Designing a helical minibinder against yeast NHP2

This site on NHP2, an H/ACA ribonucleoprotein subunit from Saccharomyces cerevisiae, mixes nonpolar side chains with several carboxylates and an arginine. A binder has to cover the greasy parts while leaving the charges either a partner or access to water.

Target: MGKDNKEHKESKESKTVDNYEARMPAVLPFAKPLASKKLNKKVLKTVKKASKAKNVKRGVKEVVKALRKGEKGLVVIAGDISPADVISHIPVLCEDHSVPYIFIPSKQDLGAAGATKRPTSVVFIVPGSNKKKDGKNKEEEYKESFNEVVKEVQAL

Starting binder, 77 residues: GEEELIREFERESEEKLREYREGKISDNEALMLNFEILRRIYRQARRERIKDLLIEAYLRYFREIEREIEERRRRRQ

Structures and outcomes alike are inferred from a model's predictions, not measured. Each step swaps binder residues in the reference, the best design so far, and is judged against it. Binder positions 28 to 43 lie on helix 2, and 48 to 66 on helix 3.

1. N28Y, K51Q and F62Y. Binder N28 rests on target P29, K51 pairs with target D96, and F62 covers target F30, A84, D85 and S88. The predicted effect is strongly negative, so the start remains the reference. Y28 adds a hydrogen bond to target K32 and Y62 keeps the same neighbors, but Q51 loses the salt bridge and binder E66 loses its hydrogen bond to the target A84 backbone. These losses may outweigh the gains, though no swap is isolated.

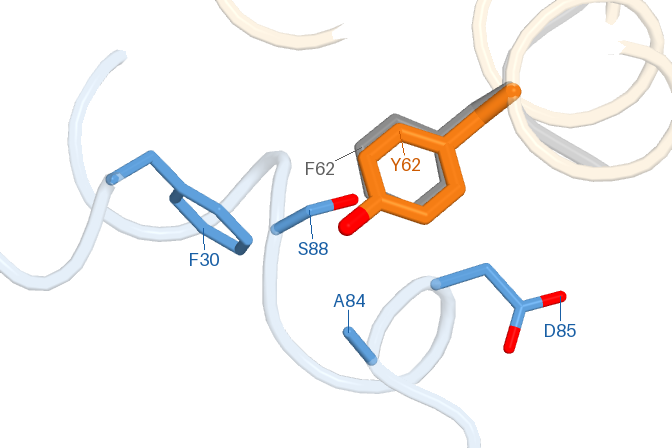
F62Y beside target F30, A84, D85 and S88, with the old side chain gray, the new one orange and target residues blue. Throughout, dashed lines are the polar contacts of just the one model drawn; only those that persist from model to model count as bonds in the text.

2. R39N, D52S and F62Y. Binder R39 and D52 form salt bridges with target E95 and R68, while F62 sits by target F30. By the model, the variant is far less likely to bind, and it is dropped. It has no reliable placement, plausibly because two charge pairs disappear together.

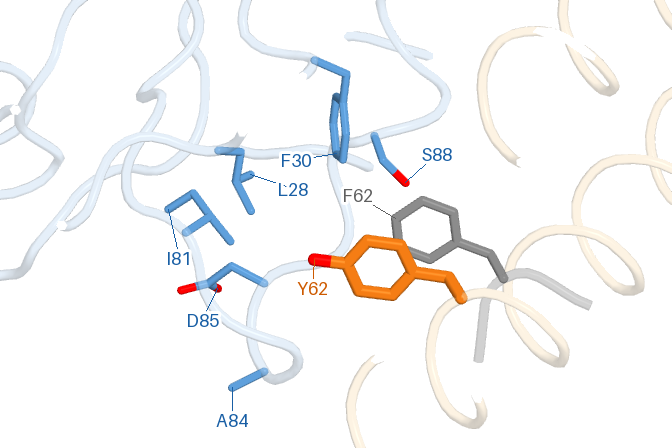
F62Y among target L28, F30, I81, A84, D85 and S88.

3. F35I, L38A and R63N. Binder F35 lies on target P91 and V92, L38 shares V92, and R63 pairs with target D85. The set is computed to be highly unfavorable and is discarded. Its docking is uncertain, but shrinking two nonpolar side chains may leave target V92 poorly covered.

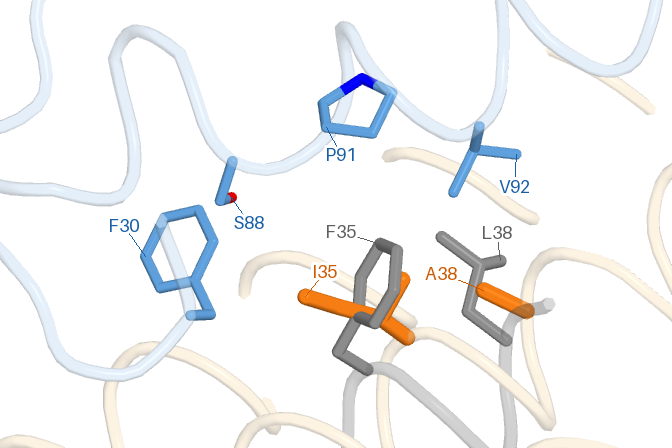
F35I and L38A with target F30, S88, P91 and V92.

4. F35I, Y42N and K51R. The binder's F35 and Y42 rings both touch target V92, and K51 pairs with target D96. These swaps are expected to reduce affinity sharply, so the reference stands. The new contacts cannot be trusted, and lost nonpolar cover is again only a candidate cause.

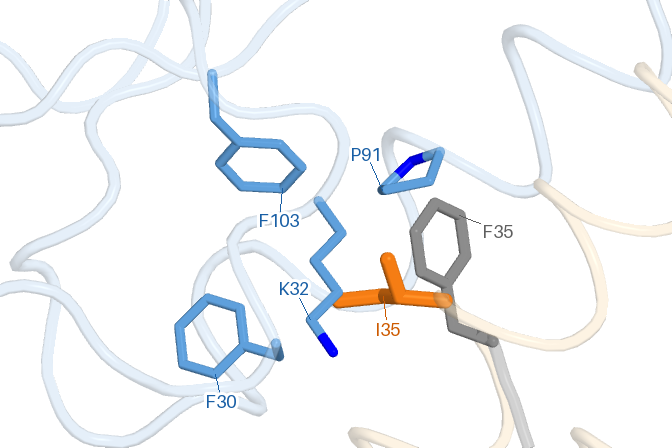
F35I near target F30, K32, P91 and F103, with the old binder overlaid on the new pose.

5. L38W, Y42V and R43Y. Binder L38 and Y42 share target V92, Y42 also meets target D96, and R43 grazes target E95. The predicted effect is large and negative, and nothing is kept. The model settles on no clear arrangement. Tryptophan may be too bulky at 38, but the other swaps could contribute.

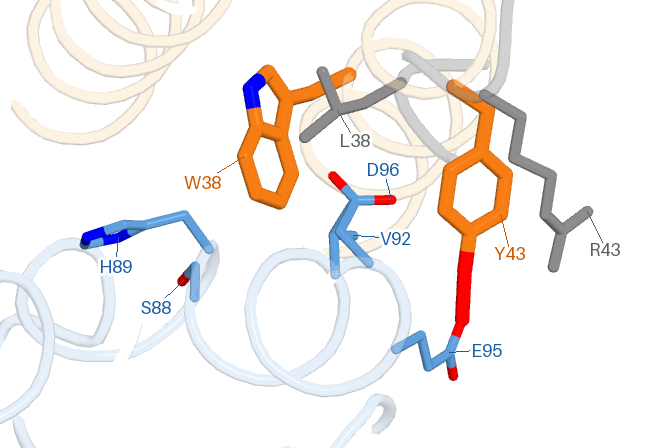
R43Y and L38W with target S88, H89, V92, E95 and D96.

6. Y42H, I55H and E66R. Binder Y42 lies across target V92 and D96, I55 meets target H89, and E66 hydrogen-bonds to the target A84 backbone. Binding is much less likely, by the model, and the start is retained. No dependable complex emerges. Histidines may be too polar for these packing positions, and arginine cannot replace glutamate as a hydrogen-bond acceptor.

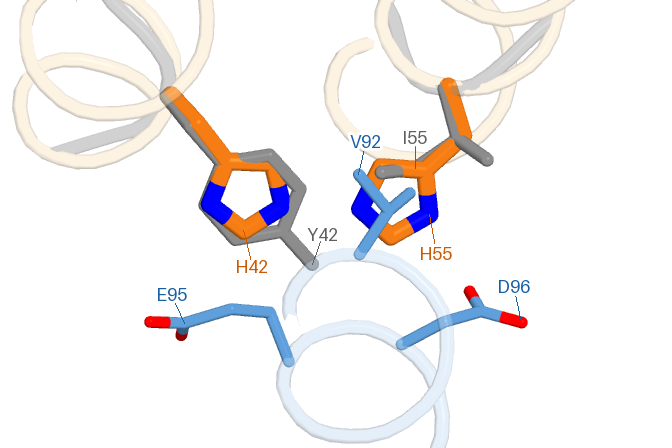
I55H and Y42H near target V92, E95 and D96, with the old binder overlaid on the new pose.

7. Y42F. This removes the hydroxyl from the ring lying on target V92 and D96. The swap is computed to be slightly favorable and enters the reference. F42 keeps both contacts, which suggests that the hydroxyl is dispensable. Binder E48 now sits near the like charge of target D96, so the contacts do not readily explain the small gain.

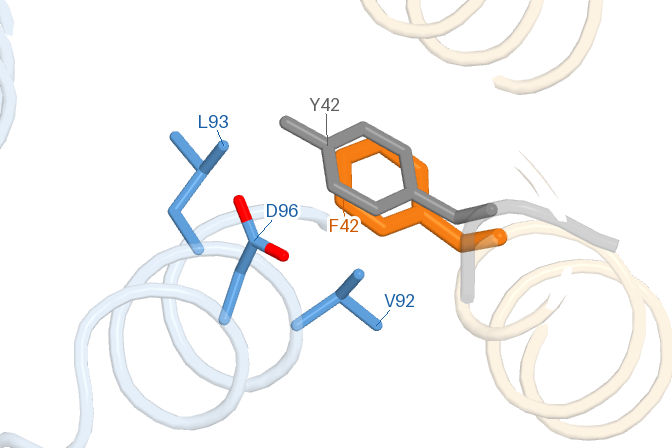
Y42F against target V92, L93 and D96.

8. Y58N. Binder Y58 leans on target S88 and H89 and hydrogen-bonds to S88. The change is expected to enhance affinity and is carried forward. N58 keeps a hydrogen bond to S88 without the ring's packing. Binder I55 now reaches target L93, while binder R39 replaces F35 on target V92 and loses a hydrogen bond to target Y101. Removing a bulky ring may let the helices settle more comfortably.

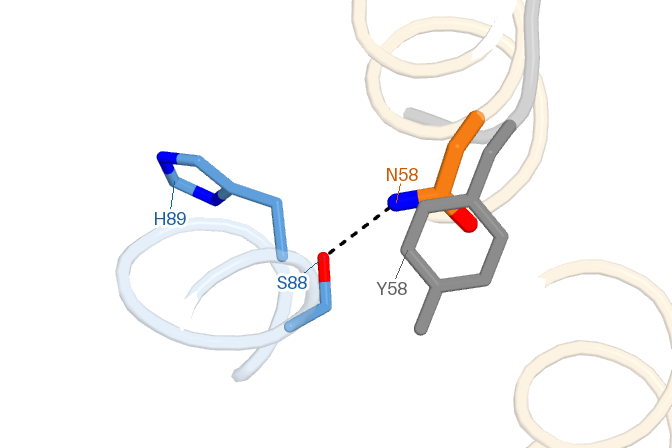
Y58N beside target S88 and H89.

9. F62M. In the current reference, F62 touches target F30, D85 and S88. The predicted effect is about neutral, so phenylalanine stays. M62 keeps D85 and S88 and trades F30 for target A84. A flexible nonpolar chain apparently fills this space about as well as a ring.

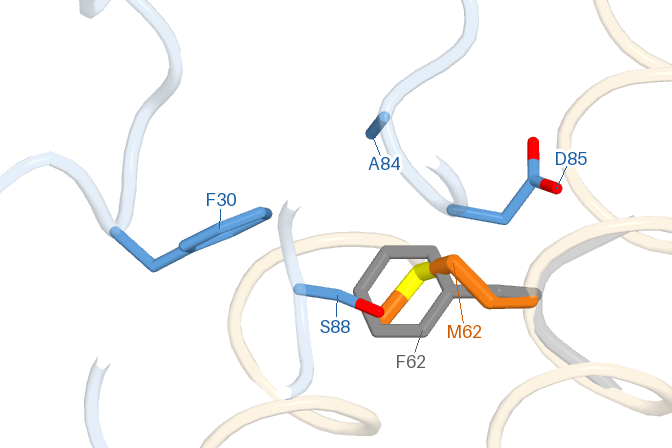
F62M with target F30, A84, D85 and S88.

10. R63Y. Binder R63 lies against target D85 and forms a salt bridge with it. By the model, the variant is about as likely to bind, and the reference is unchanged. Y63 makes only glancing contact with D85, suggesting that this charge pair adds little, perhaps because water competes for both partners.

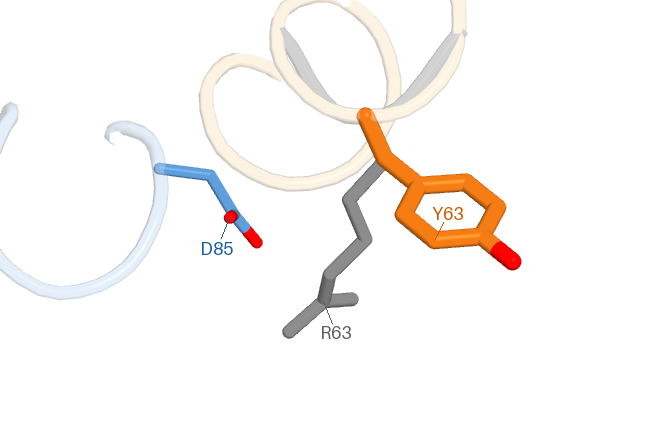
R63Y next to target D85.

11. N58Q. The amide that hydrogen-bonds to target S88 moves out by one methylene. Expected affinity hardly changes, and N58 stays. Q58 only brushes S88, while binder R39 regains its hydrogen bond to target Y101. The gain in step 8 may therefore owe more to removing the ring than to asparagine's particular bond.

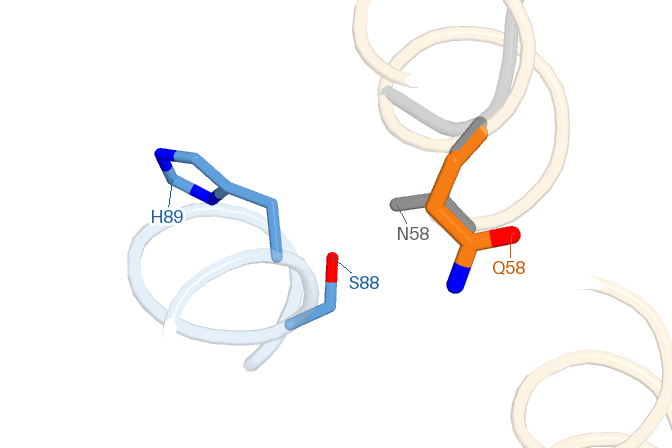
N58Q beside target S88 and H89.

12. M32L, F42V and F62M. Binder M32 covers target P29 and F30, F42 covers target V92 and D96, and F62 meets target F30, D85 and S88. The combination is computed to be roughly neutral and is not adopted. L32 keeps both loop contacts, V42 keeps only V92, and M62 loses F30. Binder F35 returns to target V92, so neighbors may compensate for the smaller side chains.

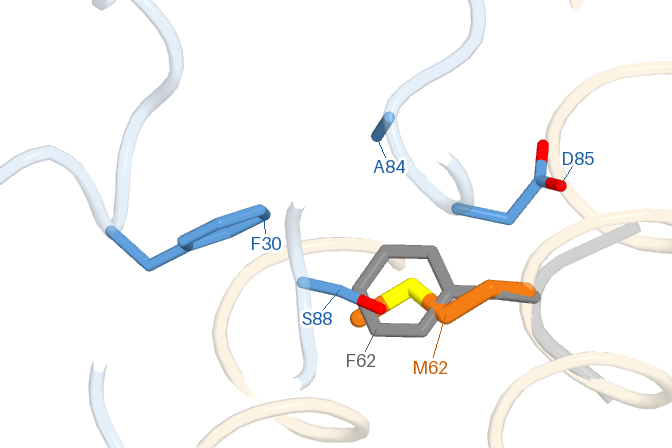
F62M among target F30, A84, D85 and S88.

13. M32E, F42W and I55H. The old side chains lie on target P29 and F30, V92 and D96, and H89 and L93, respectively. The predicted effect is negative, and the reference holds. E32 gains a salt bridge to target K32 but leaves F30, W42 reaches L93 and hydrogen-bonds to D96, and H55 loses L93. Binder L38 also comes off target V92. The new polar bonds seem not to repay the lost nonpolar packing.

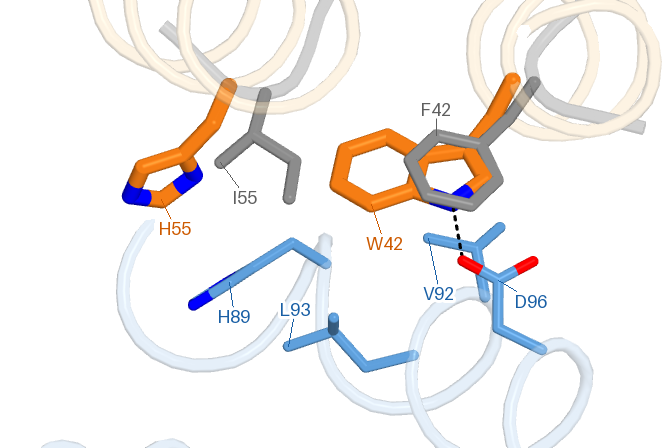
F42W and I55H with target H89, V92, L93 and D96.

14. N58W, F62R and E66W. Binder N58 bonds to target S88, F62 covers target F30, D85 and S88, and E66 bonds to the backbone of target A84 and D85. A large reduction in affinity is expected, and the swaps are rejected. The binder cannot be placed with confidence. Renewed bulk at 58, charge at 62 and lost backbone bonds at 66 are all possible causes.

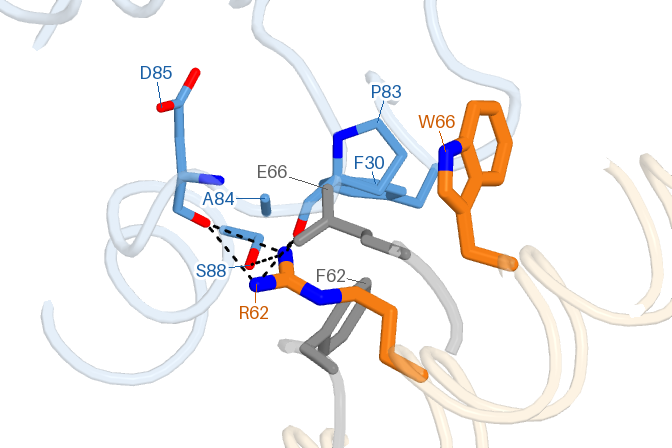
F62R and E66W with target F30, P83, A84, D85 and S88.

15. L31R, M32L and I41L. Binder L31 touches target P29, M32 touches target P29 and F30, and I41 has no consistent target partner. The trio is computed to be favorable and joins the reference. R31 and L32 keep the same partners, and L41 still has none. Binder L38 gains target H89, while binder L59 and E66 draw away from target D85. Less repulsion between E66 and D85 may help, but the neutral steps 9 and 12 share that change, so the cause remains unclear.

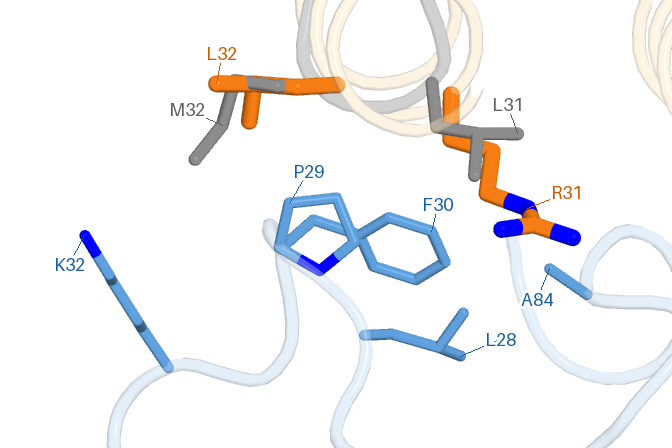
M32L and L31R near target L28, P29, F30, K32 and A84.

The best design carries L31R, M32L, I41L, Y42F and Y58N. By the model, it is far more likely to bind than the start, and its interface is predicted with confidence.

Final binder: GEEELIREFERESEEKLREYREGKISDNEARLLNFEILRRLFRQARRERIKDLLIEANLRYFREIEREIEERRRRRQ

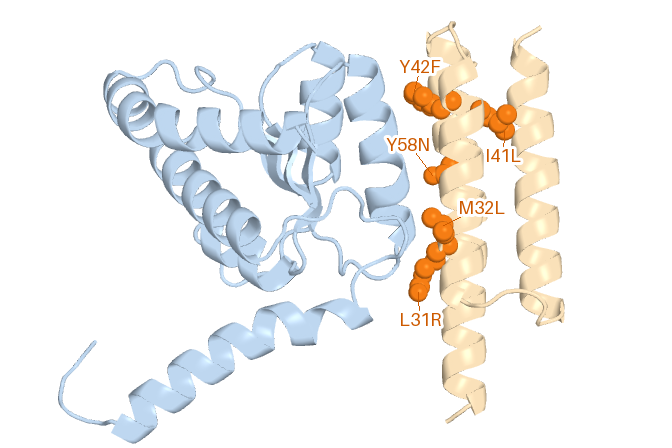
The whole final complex, with the target pale blue, the binder pale orange and side chains that differ from the start as orange spheres.

The predictions favor a nonpolar center. Binder L32 and F35 cover target P29, F30 and P91, while binder L38, F42 and I55 cover target H89, V92 and L93. Binder position 62 accepts phenylalanine or methionine, and position 58, facing target S88, does better with an amide than with tyrosine.

Around this center, the favored design pairs binder R39 and R43 with target E95, K51 with target D96, and D52 with target R68. It also keeps binder E66 as a hydrogen-bond acceptor for the target A84 backbone, whereas the salt bridge from binder R63 appears optional. The predictions argue against stripping several polar contacts at once, putting polar or charged groups in the center, trimming F35, or adding tryptophan at the interface, although each of these warnings rests on swaps made in combination.